# Reading a nanobody interface, substitution by substitution

Let's begin with a tyrosine. It sits on a helix near the end of our target, a chromosome assembly-related protein from Streptococcus, and hydrogen-bonds to the backbone of a nanobody's third binding loop, CDR3. Every structure and binding outcome here is computed rather than measured.

Here is the target: MMNLKYFKSLSLITLLSLSAFAGTYQAKTYADDTTHSSSLNINVKSVEKKLADADKEAEPIYSKMDKIQKRIKTIRADKLTSYEKSLTKKINTLNEKHQQLLETFYSQLGDKRWHSKTEALDLVSKSNLSHSDKSQLNSYFKDYYTYQRELNQKYHNFKKLTRSQENKLKTLTQKADAIYKKHGITKDILKAYYAQKGMKAD

And here is our starting binder: EVQLVESGGGLVQPGGSLTLSCAASGLTFSIYFMAWYRQAPGKKRELVAAITTEGVRVYMDSVKGRFTISRDNAKNSVYLQMNSLRAEDTAVYYCARTRYDFLKPDSWGQGTLVTVSS

Predicted starting complex, target first:
């Protein structure tokens, strides 16, 4: 179970998925932030009507997107899901076996993070643990990163198989965006609308 | 059907931190707006935070400055970093997919329980 102290780069629950936490998780804001428009005055009822009208006009586009997503889901089920299930079970078993040792190790890390097997093993070598505990953690990280590499390889192959469908989704998204823009739904109007609904933009 | 799977919930002390993750099976997040909702016992499900395809982020007033929403489109994942947790943050947290209206999700996850208790 994850200890909430300083394990921001690695959690036991995150280790059970293809999440970016073992990789280069980066919480990035877009550089082009024009939040000054949050002071824009809007008519909430007018914006709600524009959203409803745009939703209605965009419905055929979202219907096509849903069909493509069903196709991607089918390919995923055929090419990826059994590997995800098998490797997730292996990772869960590995984590359960070493849970107390991992919690002890994580408690020593403070704000330290790692992004690779090599970095994790280096942190183990520098830790204040017994030789036996270090040996067990080395084995843990070698197995964990073997499973992660296998899962990442299957994910990359799946992405190659679905590239055409994802490109079609991007084109359909642009068509939907144009419909919302035609109805006057801009980024600034959305920010102001949500501010009137009690939401604060970042 | 869209399948969104939340993880990272659990029991945490007041003032603590927790990271929620949401992953989609076979779906592309990059073309949708994404949101976190929560539902406390006896209350309606409420929008907590949302992020557009362009990275515009919105937060309910009570969590702004404490929670950060983010997305990793390459991994079809969205995250909620929750810091300085309070008892009133106790709820089931749901990942949601939306179009241009965060208040009208078209897909939901099963939820992950967050309990903030001394």

Numbering runs sequentially along each chain, without an antibody scheme.

## 1. T28A

We start in CDR1, where T28 hydrogen-bonds to target E166. The T28A change is predicted to be neutral for binding, so the start remains the running best. Alanine rests against target Q69 in a shifted pose, perhaps offsetting the lost bond.

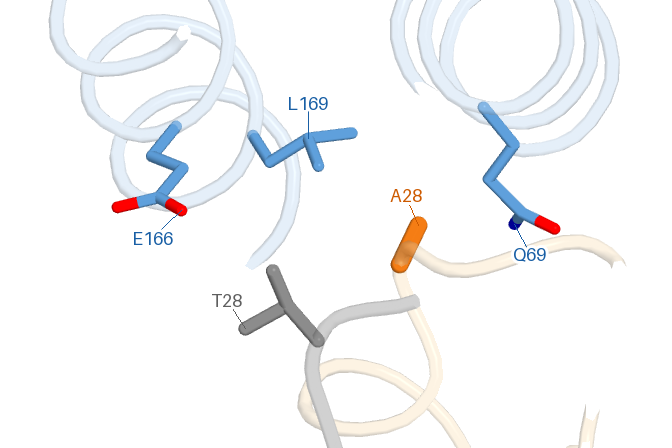
T28A, with the old side chain gray, the new one orange, and target Q69, E166 and L169 blue. The close-ups each come from a single predicted structure, whose polar contacts are dashed; only those that persist from model to model count as bonds in the text.

## 2. V58L and Y100I

In CDR2, V58 touches target M199 and A201. In CDR3, Y100 meets target Y180 and hydrogen-bonds to D177 and, through its backbone, Y194. Adding V58L and Y100I is expected to weaken binding, and we keep neither. No reliable pose emerges, and we cannot separate their effects.

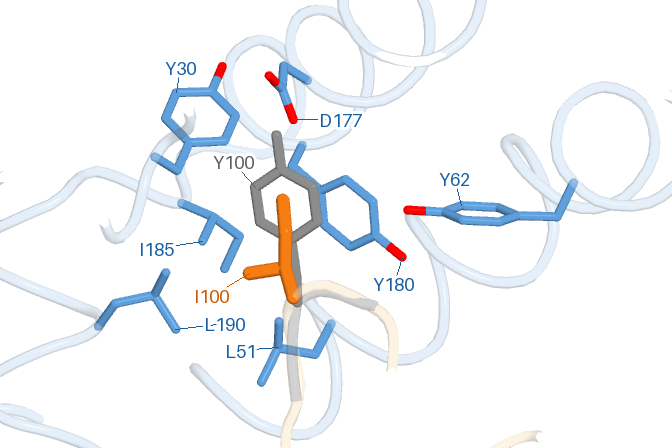
Y100I among target residues including D177, Y180 and L190.

## 3. R99Y

R99, in CDR3, forms a salt bridge with target E59 and leans on Y62. The R99Y form is predicted to grip the target less tightly, so arginine stays. The pose is too uncertain to read, though losing the charge pair is a plausible cause.

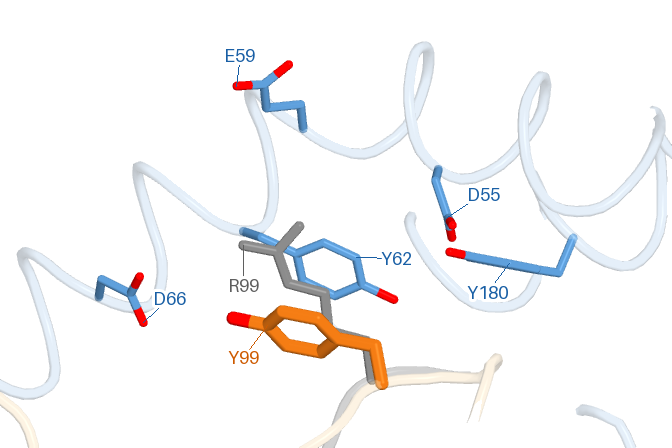
R99Y near target D55, E59 and Y62.

## 4. Y59H

In CDR2, Y59 pairs its backbone with that of target K200 and touches D202. With Y59H, the modelled complex seems about as tightly bound, and we keep tyrosine. The pose shifts and the D202 contact goes, but the backbone bond survives, which may be what matters here.

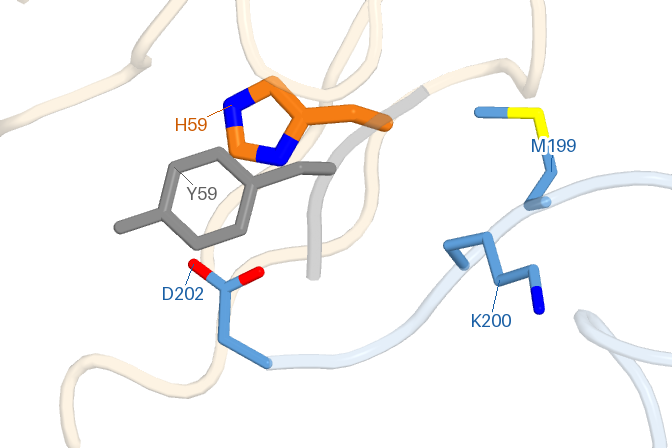
Y59H beside target M199, K200 and D202.

## 5. I31G

Back in CDR1, I31 lies against target M65, L169 and T173. The I31G change is predicted to help binding greatly, giving us a new running best.

Glycine hardly reaches the target, and several contacts elsewhere disappear. But the binder resettles, bringing V58 against target K200 and Y100 against target I185. Perhaps isoleucine's bulk obstructs a better fit, or glycine lets the loop bend differently.

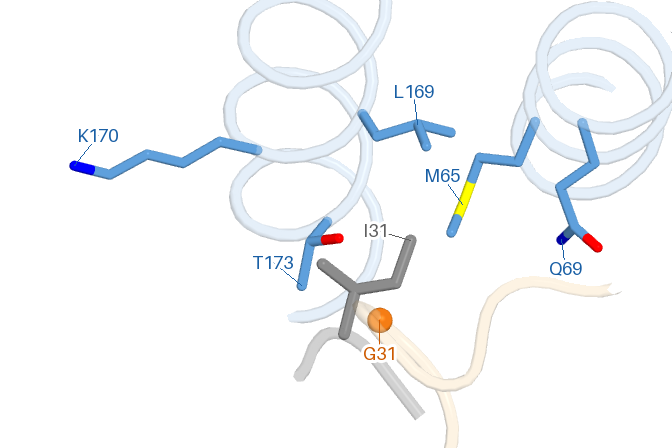
I31G facing target M65, L169 and T173.

## 6. F102I

F102, in CDR3, meets our opening tyrosine, target Y194, through packing and a backbone hydrogen bond. Adding F102I is expected to tighten binding, so we carry it forward. Isoleucine keeps the packing without the bond, and binder V58 now reaches that tyrosine too. The smaller side chain may make room for this shift.

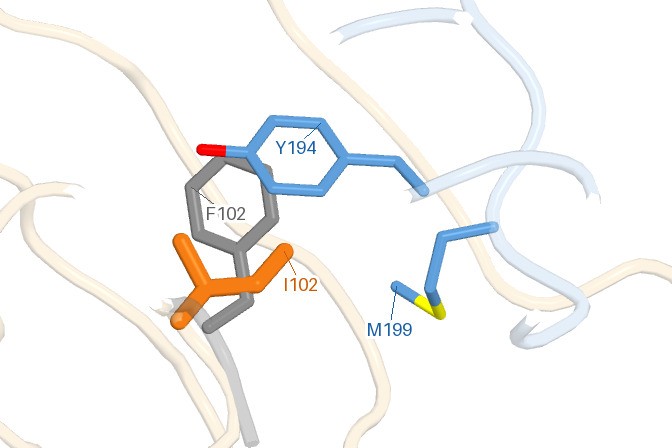
F102I beside target Y194 and M199.

## 7. Y100T

Binder Y100 now nestles among target Y180, I185 and L190, hydrogen-bonding to D177. The Y100T form is predicted to grip far less tightly, and we discard it. Threonine keeps the backbone bond to target Y194 and still touches Y180 and L190, but loses D177 and I185. It is probably too short to fill this pocket and reach the aspartate.

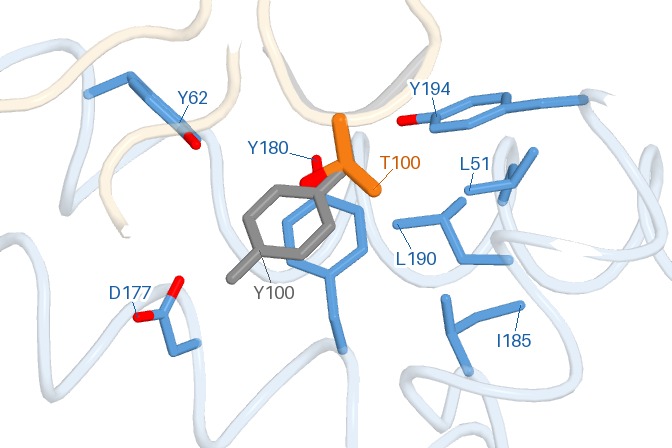
Y100T among target D177, Y180, I185, L190 and Y194.

## 8. T28A and E54D

Binder T28 now only grazes target Q69, E166 and L169, while E54, in CDR2, brushes target K187. With T28A and E54D, the modelled complex seems more tightly bound, and this candidate becomes the running best.

In a shifted pose, A28 sits against target M65 and D66, its backbone hydrogen-bonding to the latter. Binder D54 forms a salt bridge with target K187. The substitutions arrive together, so we cannot credit either alone.

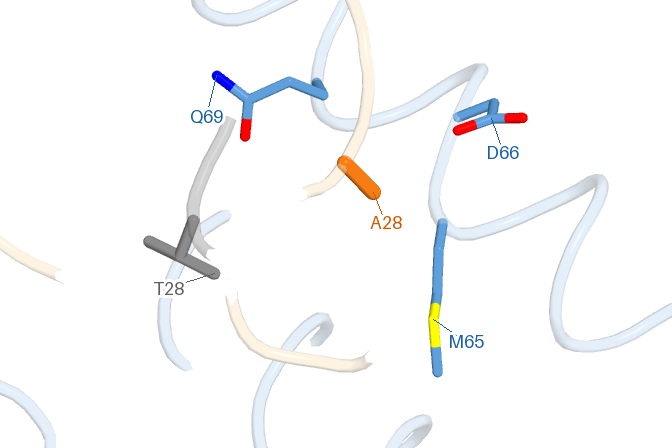
T28A near target M65, D66 and Q69, with the old binder laid onto the new pose.

## 9. R99G

Binder R99 still pairs with target E59 and touches Y62. The R99G change is predicted to hurt binding, so we leave it behind. Glycine makes no lasting contact, and the missing charge and reach likely explain the cost.

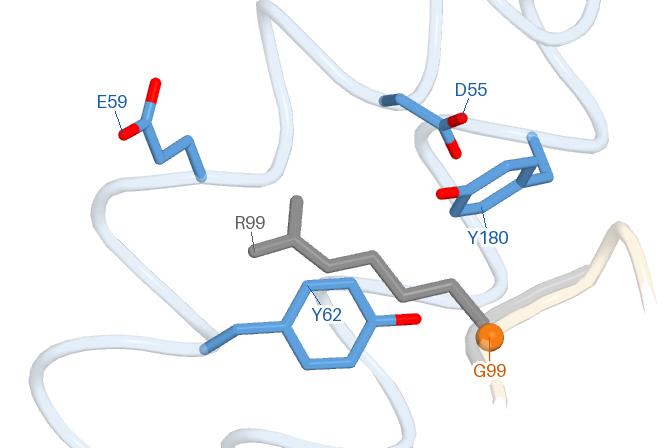
R99G near target E59 and Y62.

## 10. D54V

What about binder D54 and its salt bridge to target K187? Adding D54V is expected to make little difference to binding, and aspartate stays. Valine merely skims target T29 and Y30. The bridge may therefore contribute little, as often happens when water competes for the charges.

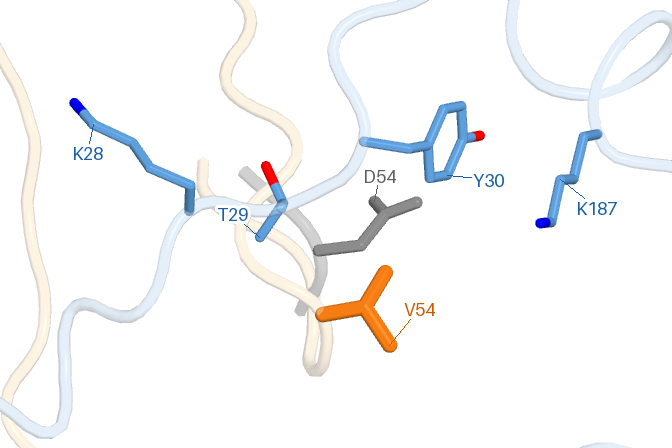
D54V near target T29, Y30 and K187.

## 11. L27F

L27, in CDR1, scarcely reaches target D66 and Q69. The L27F form is predicted to grip about as tightly, leaving the running best unchanged. Phenylalanine is similarly peripheral. Binder Y32 gains contact with target D66 while binder Y100 loses some packing, possibly an even trade.

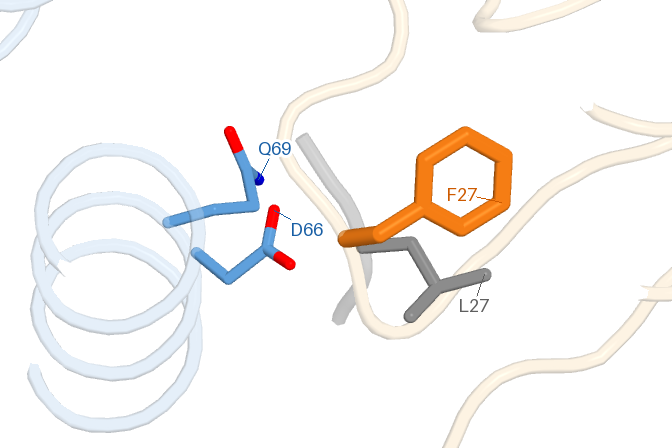
L27F beside target D66 and Q69.

## 12. R99F

We return to binder R99 and its target partners, E59 and Y62. With R99F, the modelled complex seems much more loosely bound, so we retain arginine. The ring still meets Y62 but cannot form the salt bridge, suggesting that packing alone is insufficient here.

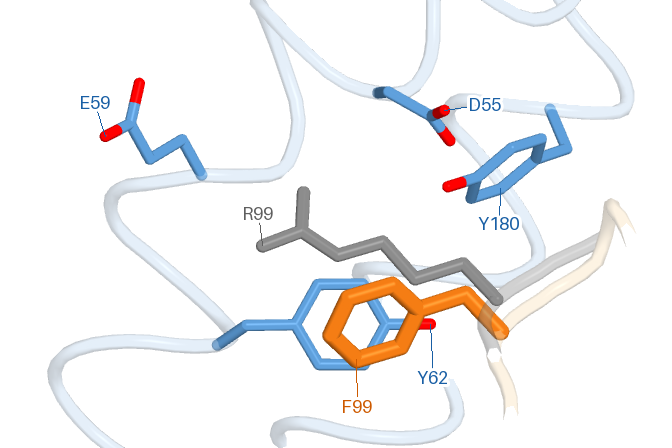
R99F facing target E59 and Y62.

## 13. V58T

Binder V58 lies against target Y194, M199, K200 and A201. The V58T change is predicted to be roughly neutral, and valine stays. Threonine holds all those partners except Y194, probably because its small, branched shape resembles valine's.

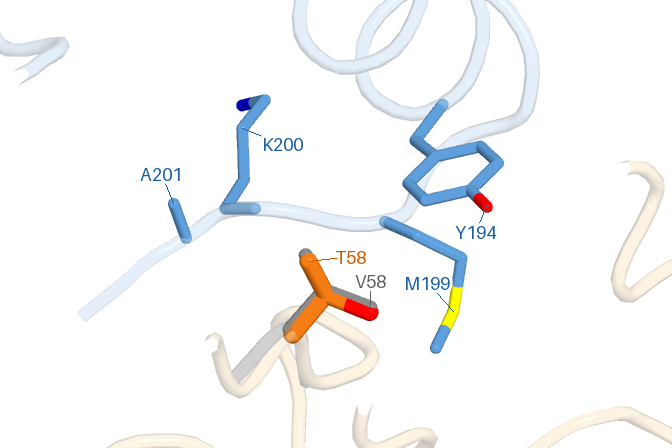
V58T against target Y194, M199, K200 and A201.

## 14. V58K

Now lysine replaces that same valine, beside target Y194 and the M199 to A201 stretch. Adding V58K is expected to make binding far weaker, and we drop it. Lysine loses target K200, the pose shifts, and binder A28 loses its backbone bond to target D66. A long, positive side chain probably suits this partly hydrophobic, lysine-flanked patch poorly.

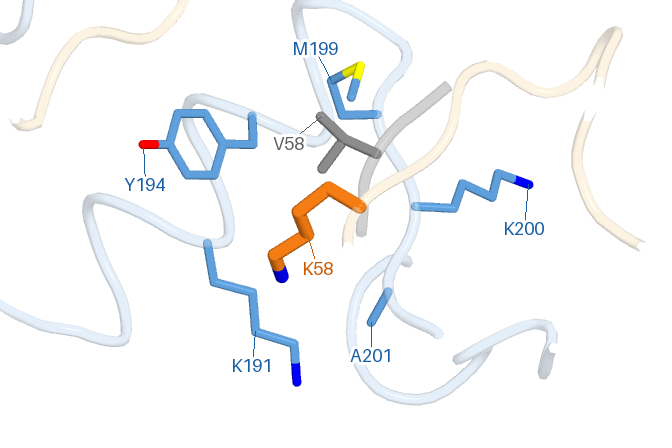
V58K among target K191, Y194, M199, K200 and A201.

## 15. D54E and R99Y

Binder D54 pairs with target K187, while binder R99 engages target E59 and Y62. The form carrying D54E and R99Y is predicted to grip less tightly, so neither goes forward.

Glutamate keeps its bridge but approaches the like charge of target D177. Tyrosine touches target D55 and Y62 without bridging to E59. Either could contribute, although R99Y alone is already unfavorable in candidate 3.

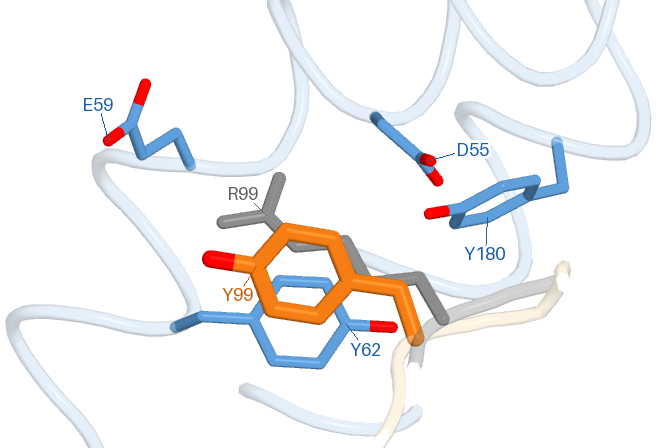
R99Y beside target D55, E59 and Y62.

## 16. I102Y

Binder I102 rests on target Y194. With I102Y, the modelled complex seems more loosely bound, and isoleucine stays. The new ring also touches Y194, but neighboring binder D101 loses its hydrogen bond and packing with target Y193. Taken with phenylalanine's result, this suggests that aromatic bulk fits less well here.

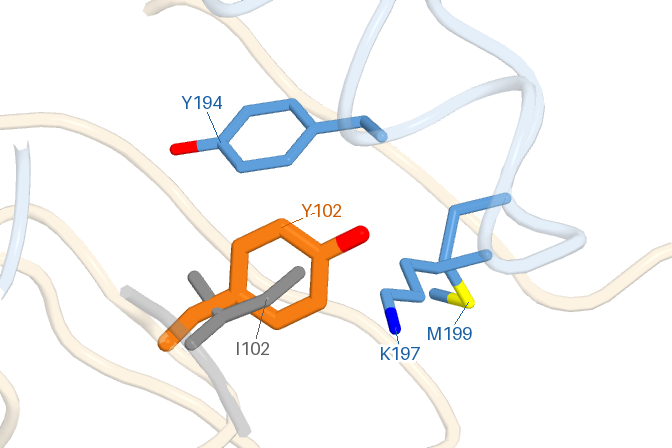
I102Y near target Y194, K197 and M199.

## 17. R57K

R57, in CDR2, holds target D202 through packing, a salt bridge and a bond between backbones. The R57K change is predicted to be about neutral, so the running best stands. Only the backbone bond remains, suggesting that the side-chain contacts are dispensable.

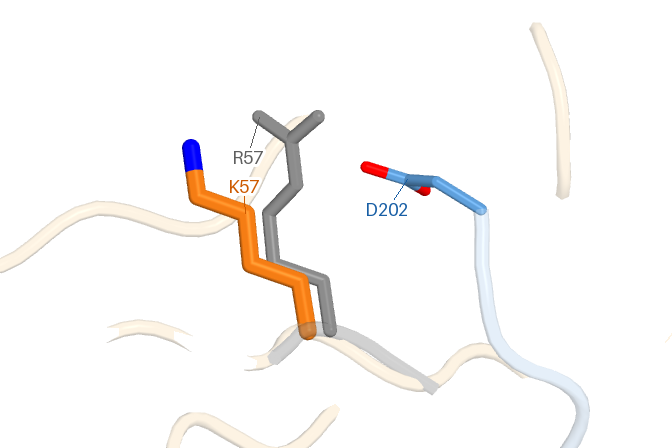
R57K beside target D202.

## 18. L27S and Y59H

Binder L27 brushes target D66 and Q69, while binder Y59 bonds to target K200's backbone and touches D202. Adding L27S and Y59H is expected to weaken binding, and we keep neither.

Serine meets target Q69, and histidine keeps the backbone bond while hydrogen-bonding to target D202. Yet binder A28 loses target M65 and its bond to D66, and binder F33 leaves target L190. Those losses may outweigh the gains, though we cannot assign them to either substitution.

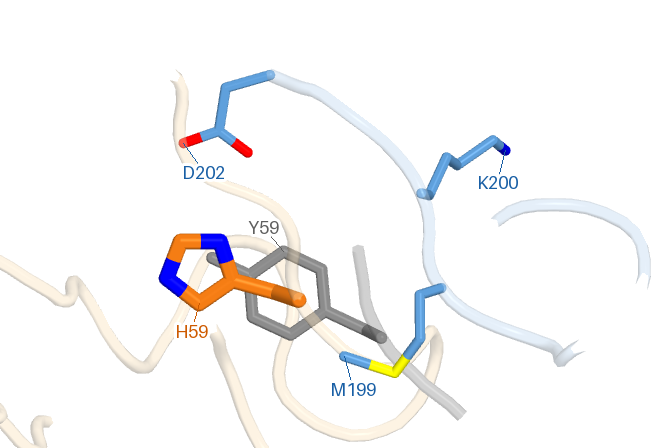
Y59H near target M199, K200 and D202.

## What this target wants

Our overall best is candidate 8, which carries T28A, I31G, E54D and F102I and is predicted to bind far better than the start.

Here is its sequence: EVQLVESGGGLVQPGGSLTLSCAASGLAFSGYFMAWYRQAPGKKRELVAAITTDGVRVYMDSVKGRFTISRDNAKNSVYLQMNSLRAEDTAVYYCARTRYDILKPDSWGQGTLVTVSS

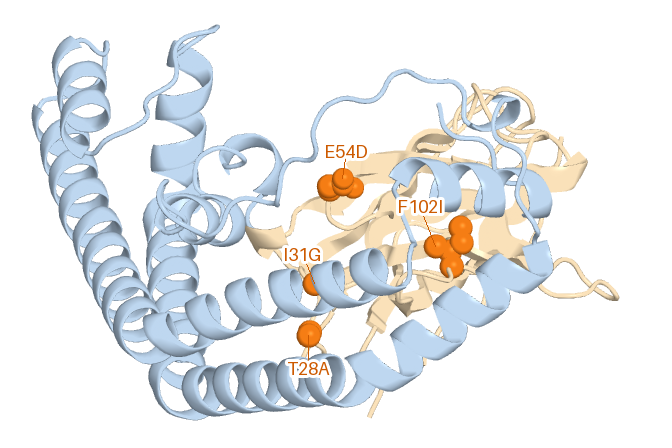
The final complex, with the target pale blue, the binder pale orange, and side chains that differ from the start as orange spheres.

So what do the predictions favor? In CDR3, they favor arginine at 99 to pair with target E59, tyrosine at 100 to fill the pocket and reach target D177, and isoleucine at 102 against target Y194. In CDR2, they favor a small, branched residue at 58, flanked by backbone bonds to the target's tail. In CDR1, they prefer glycine to isoleucine at 31, and favor alanine at 28 when it arrives with CDR2's aspartate at 54.

Binder positions 27, 54, 57 and 59 tolerate the single substitutions tried, though combinations need their own test. The predictions steer us away from removing the charge at 99, shortening 100, placing lysine at 58, or putting an aromatic ring at 102.